Design review of an antibody Fv against a PadR domain protein

The starting design is an antibody Fv modelled against a transcription regulator PadR N-terminal domain-containing protein, where it sits across a charged helix and the flanking loops. All structures and binding effects here are computed, not measured, and may be mistaken.

Target sequence: MKHTGRHTGAFLLLFLTEGDSYGGRLLQKCEEELPLNPIDSAILYRTLKTLEKEGAVESYLDTSNQDKPMKMYKITTVGKRKLEDFQIDIEEKIKNLSFFLNKYKKWRESNHD

Starting design: VH: EVQLQQSGPELVKPGASVKMSCKASGYIFTDYDMHWVKQKPGQGLEWIGYIKPKKGDTKYNEKFKGKATLTSDKSSSTAYMELSSLTSEDSAVYYCARLTNKPYWGQGTLVTVSA VL: DIVMTQSPATLSVTPGDRVSLSCRASQSIIRFLHWYRQKSHESPRLLIKYADLRASGIPSRFSGSGSGSDFTLSINSVEPEDVGVYYCQNSFTVTITFGSGTKLEIK

Predicted structure:
Amino acid sequence: MKHTGRHTGAFLLLFLTEGDSYGGRLLQKCEEELPLNPIDSAILYRTLKTLEKEGAVESYLDTSNQDKPMKMYKITTVGKRKLEDFQIDIEEKIKNLSFFLNKYKKWRESNHD
Amino acid sequence: EVQLQQSGPELVKPGASVKMSCKASGYIFTDYDMHWVKQKPGQGLEWIGYIKPKKGDTKYNEKFKGKATLTSDKSSSTAYMELSSLTSEDSAVYYCARLTNKPYWGQGTLVTVSA
Amino acid sequence: DIVMTQSPATLSVTPGDRVSLSCRASQSIIRFLHWYRQKSHESPRLLIKYADLRASGIPSRFSGSGSGSDFTLSINSVEPEDVGVYYCQNSFTVTITFGSGTKLEIK
């Protein structure tokens, strides 16, 4: 199944609304915030690359630490629009998934009630 | 390793104020809200409020507005809570906590208000 | 604010018993419900997050269920080390609220 990564972009854009960040910091946010974190380093950087190609994020080099410059990511106006589209899509998917869970529960219960 | 180290116990008189600290380490202090929780002896947990260290924004439980003041210092990664106009009802253990998917709690600061 | 109601207030059990602790929210909090255990003189420790996900290092005898406004913490075989007070916590709203707690005792 190859569909689990489609919402990775939504979470990364959502975290970037809290401020510009770098990949390692975003990876930590995923681990600390998501109830079930499917996002590893490979998925994260692939998704950031895709979002940048789509214009949803911009990257820049932060040289304030002269010893180790860091690649920072910033959400764009395009990214905020995509985030809104993600919200709508996720709500629609929750409706169908909720229907499934309710029907399954009723099926299980009908054999005992 | 995430740690929240709170200041030591306080024995104070009614009407005074007390300020306690919560020093964070092992994570980016400005990335997460710091929450404060009260627990009177033998009683449950009561949320006081939070501070967002990045800009200093706060949110308080209405019960604690005017009683508690939350501040922080980004340079030392330390959150503070000041309790004013102390009464015996303020005698409790006070926790700081980072209440994310992986919560971390301080060890608590005991405040005893005694005449 | 969302009121969290826990029952029973106290639960006295024998080691090996299966027990269930109830938590009810005054409105739907979907699955934004967490369970903590607090042992005497300790900080609360997370047991279950998001209604049914066991926190890291928590034994499999602990499980959670429910969604919306009704939630249950189950311990399928109580051990003496499980003595403590169990709190549910709402995180659905900006204002955090805790239940009043269920004290688990060994007879």

HC and LC mark the binder's heavy and light chains, each numbered sequentially; residues without either label belong to the target. CDR-H1 faces Arg25 and Lys29, CDR-H2 reaches the backbone of Glu18, and CDR-H3 meets the acidic stretch from Glu31 to Glu33. CDR-L2 covers Pro35 and Leu36 in the following loop. Each round is compared with the parent, the best design up to that point.

Round 1 tries HC I28D, replacing a CDR-H1 isoleucine that rests against Arg25. The variant ranks lower and has no reliable pose. Aspartate might seem a natural partner for arginine, but the loss of nonpolar packing probably outweighs any attraction.

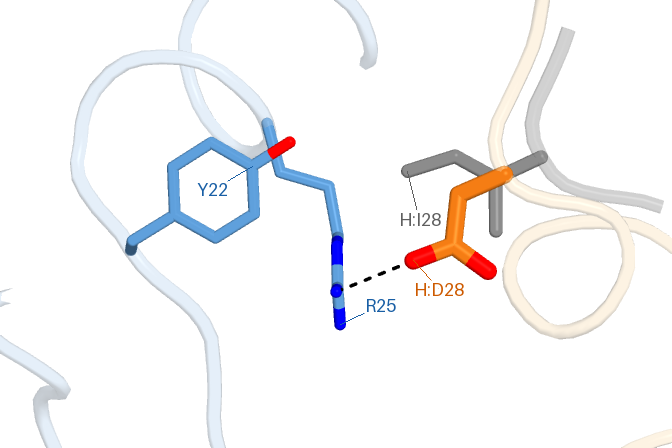
HC I28D near target Tyr22 and Arg25, with the old side chain in gray, the new one in orange and target residues in blue. In every panel, a dashed line is a polar contact in that particular model; the text follows the consensus of the predictions, so the two can differ.

Round 2 combines HC N101D with LC K49S/L53K. HC Asn101 hydrogen-bonds to the backbone of Glu32 and Leu34 and lies against Glu32 and Glu33. LC Lys49 grazes Pro35, while LC Leu53 covers Pro35 and Leu36. The set is predicted to be harmful, and its placement is uncertain. An acid among glutamates and a charge on a hydrophobic patch are both plausible causes.

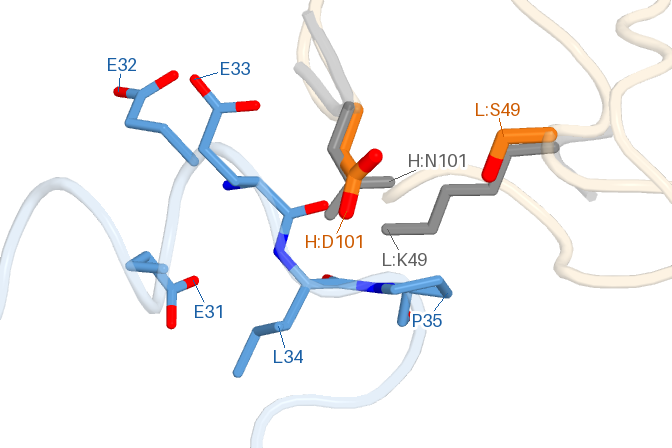
HC N101D and LC K49S, overlaid on the parent's pose, with target Glu31 through Pro35.

Round 3 pairs HC T30D, at a threonine that only brushes Arg25, with LC R31F, at an arginine without consistent target contact. Predicted affinity falls. No dependable pose emerges, and the sparse original contacts do not explain why.

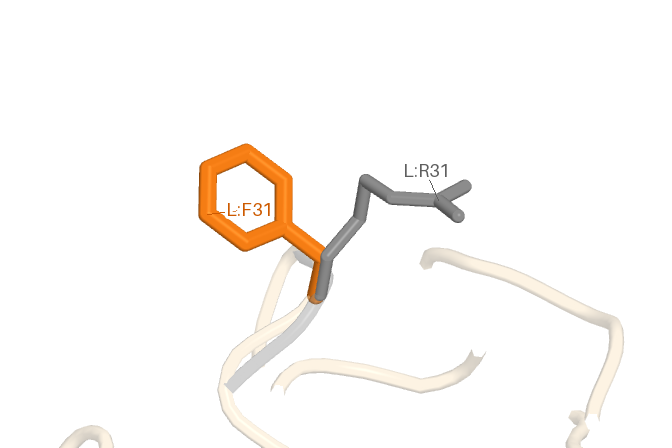
LC R31F, overlaid on the parent's pose, with no target residue near enough to draw.

In round 4, HC N101G removes the asparagine side chain beside Glu32 to Leu34, and LC Y50R replaces the ring lying on Pro35. The pair is predicted to diminish binding and leaves the pose unresolved. Glycine may loosen CDR-H3, and arginine may cover proline less well than an aromatic ring, but the effects cannot be separated.

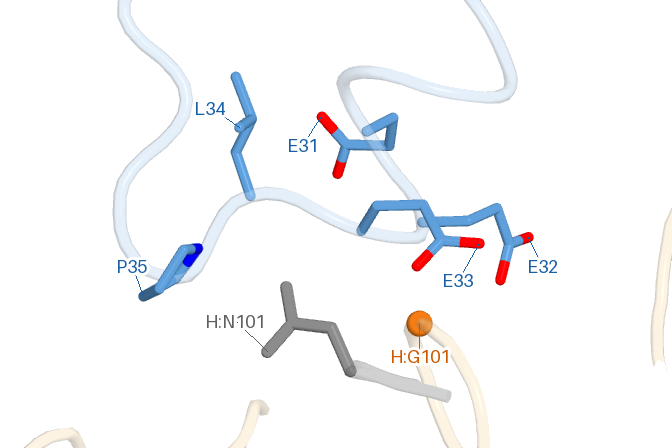
HC N101G, overlaid on the parent's pose, with target Glu31 through Pro35.

Round 5 introduces HC K54R and LC I96L. HC Lys54 donates a hydrogen bond to the Glu18 backbone, close to the like charge of Arg25; LC Ile96 has no lasting contact with the target. This variant ranks higher and becomes the parent. HC Arg54 keeps the hydrogen bond and also packs against Glu18, while LC Leu96 stays out of contact. The broader guanidinium group may fit this loop better, though neither mutation is tested alone.

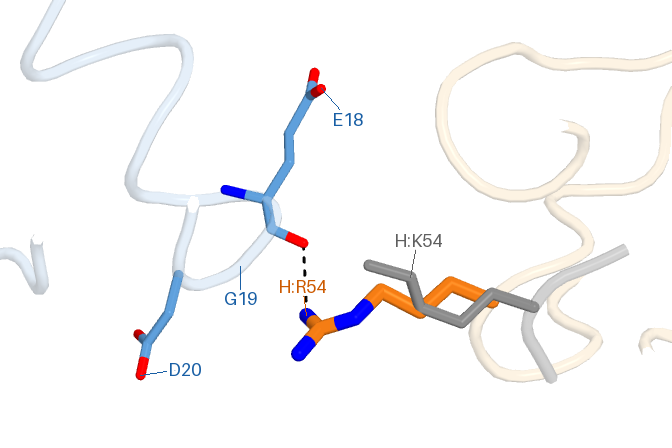
HC K54R with target Glu18, Gly19 and Asp20.

Round 6 makes HC I28W, at the isoleucine lying against Arg25. The mutation is predicted to boost binding and is carried forward. Tryptophan spans Tyr22, Arg25 and Gln28, and nearby HC Thr30 gains a hydrogen bond to Arg25. The large, flat indole probably covers a surface that isoleucine only partly reaches.

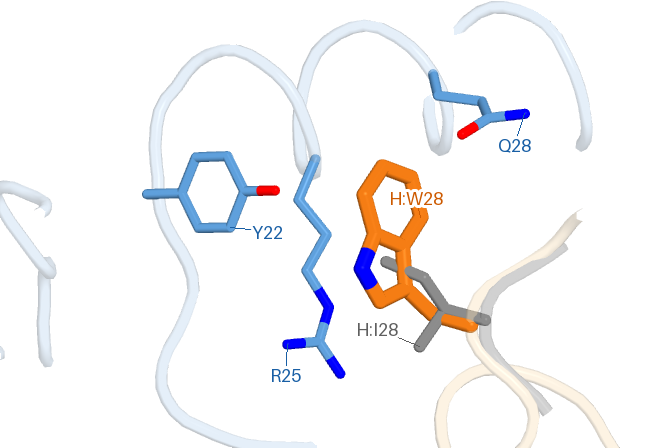
HC I28W with target Tyr22, Arg25 and Gln28.

Round 7 alters CDR-H3 with HC R98E/T100I. HC Arg98 packs against Glu32 and forms a salt bridge with it, whereas HC Thr100 skims Glu32 and Glu33. Predicted affinity falls sharply, with no trustworthy pose. Turning a salt bridge into repulsion is the likeliest cause, although the isoleucine may contribute.

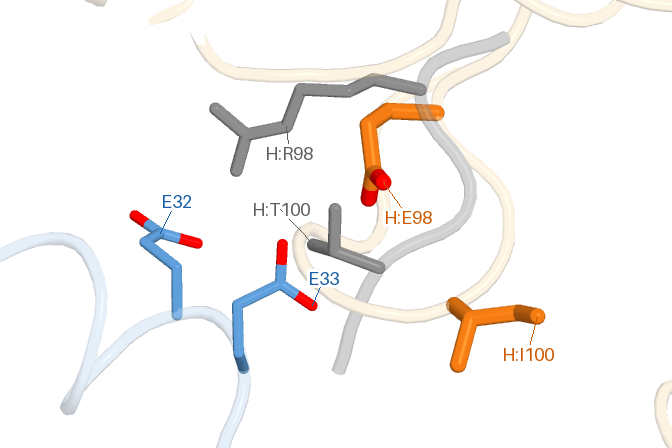
HC R98E/T100I, overlaid on the parent's pose, with target Glu32 and Glu33.

Round 8 combines HC Y32V/R54K with LC L53F. In this parent, HC Tyr32 lies across Lys29, Glu32 and Glu33, HC Arg54 engages Glu18, and LC Leu53 covers Pro35 and Leu36. The combination is predicted to be highly damaging and cannot be placed reliably. Valine probably leaves a gap along the helix, but the return to lysine and the bulkier phenylalanine could share the blame.

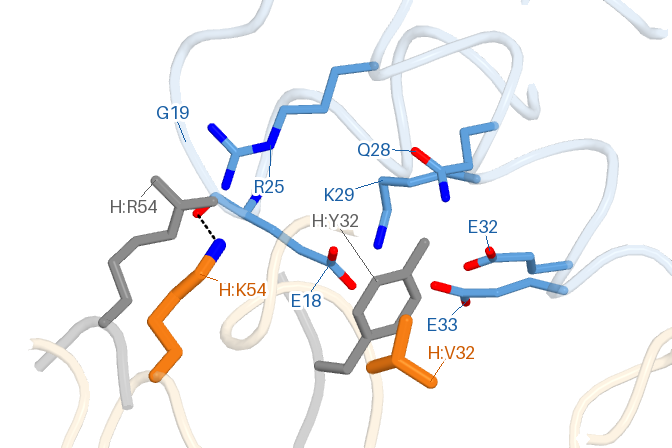
HC Y32V/R54K with target residues including Glu18, Lys29, Glu32 and Glu33.

Round 9 tests HC T30D alone, where the threonine now hydrogen-bonds to Arg25. The mutation is predicted to be tolerated, ranking about level, and the parent stays. Aspartate makes only glancing contact with Arg25, so the hydrogen bond appears dispensable. This also points toward LC R31F as the trouble in round 3, although that parent was different.

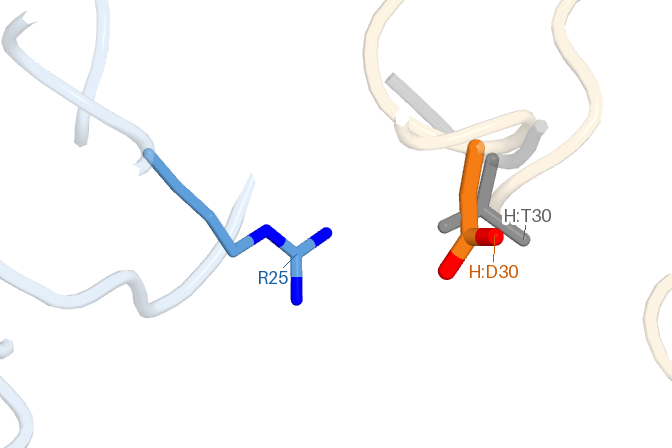
HC T30D with target Arg25.

Round 10 makes HC D31K. The aspartate packs against Arg25, forms a salt bridge with it, and hydrogen-bonds through its backbone to Lys29. The variant ranks far lower and lacks a credible pose. Lysine presumably gives up the salt bridge and pushes a positive charge toward both basic target residues.

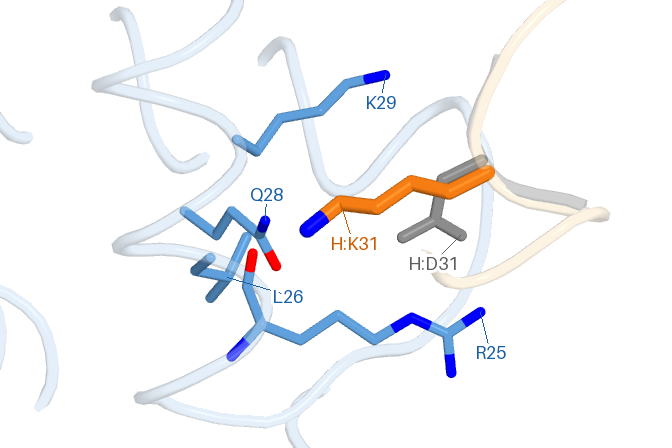
HC D31K, overlaid on the parent's pose, with target Arg25, Leu26, Gln28 and Lys29.

Round 11 tries HC N101R, at the asparagine that touches Glu33 and bonds to the backbone of Glu32 and Leu34. This is predicted to be very harmful, and the binder's position becomes uncertain. Despite the nearby acids, the site seems to need a compact, neutral hydrogen-bonding side chain. That reading also fits the aspartate and glycine variants, though both carried other mutations.

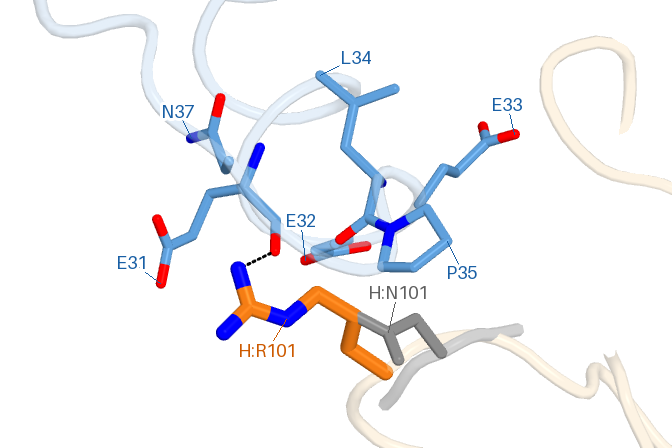
HC N101R with target Glu31 through Pro35 and Asn37.

Round 12 makes LC K49L, at the framework lysine that just reaches Pro35. Predicted affinity falls steeply, and no firm pose is found. So light a contact does not account for the result; the lysine may support neighboring loops or complement the target's acidic surface.

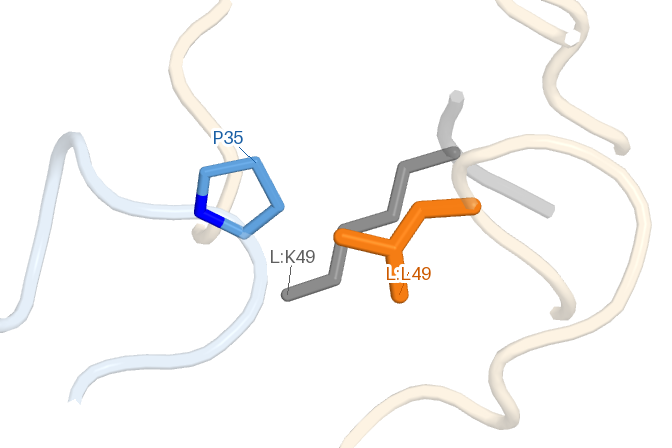
LC K49L with target Pro35.

Round 13 tries HC W28T, replacing the indole spread over Tyr22, Arg25 and Gln28. The mutation is predicted to diminish binding greatly and gives no convincing pose. The series suggests that this site rewards broad nonpolar coverage: tryptophan supplies most, isoleucine some, and threonine and aspartate too little.

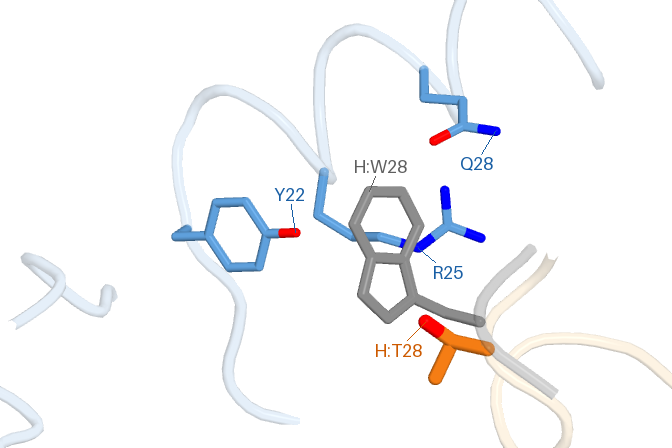
HC W28T with target Tyr22, Arg25 and Gln28.

Round 14 joins HC T30D/P103S with LC L96T. HC Thr30 hydrogen-bonds to Arg25, while HC Pro103 and LC Leu96 make no persistent target contact. The set is predicted to be advantageous and becomes the parent. HC Asp30 merely brushes Arg25, and the new serine and threonine remain out of contact. Elsewhere, HC Lys102 gains a salt bridge to Glu32 and HC Tyr104 a hydrogen bond to it, while HC Asn101 loses its backbone-to-backbone bond with that residue. Since HC T30D alone changes little, the other mutations may let CDR-H3 resettle around Glu32, but neither can be credited individually.

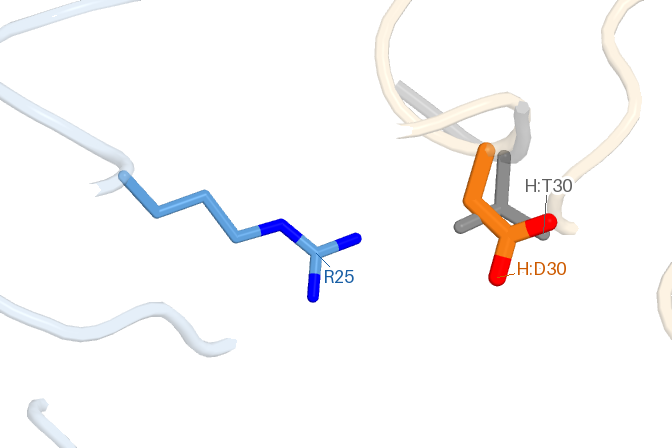
HC T30D with target Arg25.

Round 15 pairs HC Y32N with LC L53V, replacing the ring across Lys29, Glu32 and Glu33 and the leucine over Pro35 and Leu36. The variant ranks far lower, without a dependable pose. Both replacements are smaller and probably sacrifice packing, in unknown proportions.

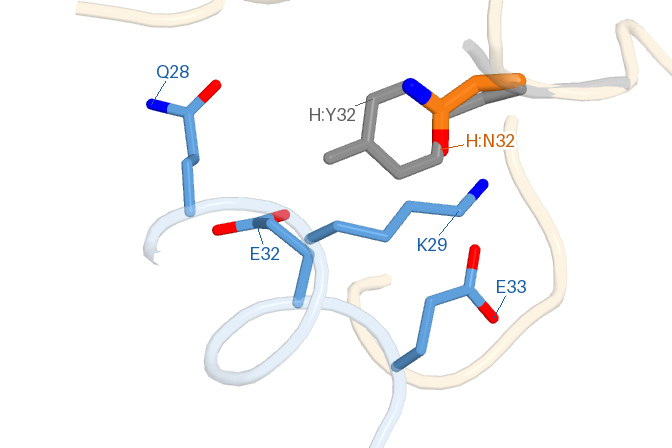
HC Y32N, overlaid on the parent's pose, with target Gln28, Lys29, Glu32 and Glu33.

The best design is therefore the round 14 variant, carrying HC I28W/T30D/K54R/P103S and LC I96T relative to the start. It ranks far higher than the starting design, and its predicted interface is moderately confident.

Final design: VH: EVQLQQSGPELVKPGASVKMSCKASGYWFDDYDMHWVKQKPGQGLEWIGYIKPRKGDTKYNEKFKGKATLTSDKSSSTAYMELSSLTSEDSAVYYCARLTNKSYWGQGTLVTVSA VL: DIVMTQSPATLSVTPGDRVSLSCRASQSIIRFLHWYRQKSHESPRLLIKYADLRASGIPSRFSGSGSGSDFTLSINSVEPEDVGVYYCQNSFTVTTTFGSGTKLEIK

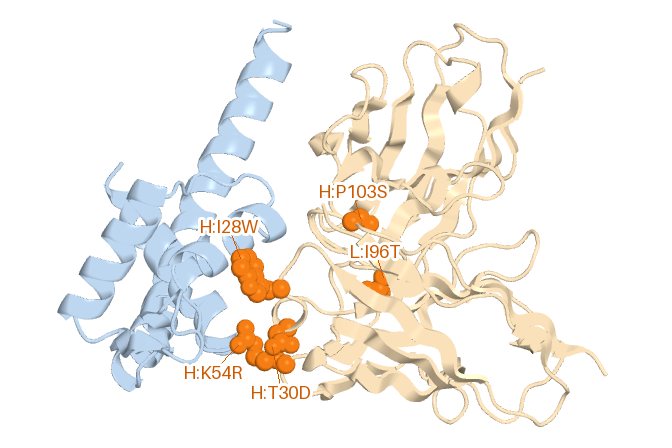
The whole final complex, with the target in pale blue, the binder in pale orange and side chains that differ from the start as orange spheres.

On the basic part of the helix, the predictions favor a large aromatic at HC 28 to cover Tyr22, Arg25 and Gln28, and an acid at HC 31 to pair with Arg25. On the acidic part, they favor the positive charges of HC Arg98 and HC Lys102 against Glu32 and Glu31, supported by HC Tyr104, with the compact HC Asn101 bonding to the target backbone. HC Tyr32 bridges the two regions. At the edges, HC Arg54 bonds to the backbone of Glu18 and Asp20 despite its closeness to Arg25, while LC Tyr50 and LC Leu53 supply nonpolar cover for the Pro35 and Leu36 loop.

The predictions argue most directly against small polar residues at HC 28, lysine at HC 31, arginine at HC 101 and leucine in place of LC Lys49. Combined mutations also caution against reversing the charge at HC 98, shrinking HC Tyr32 or putting charges over Pro35. HC 30 accepts threonine or aspartate. Overall, the predictions favor keeping the existing salt bridges and close packing, since a complementary charge alone does not appear to make up for a poor fit.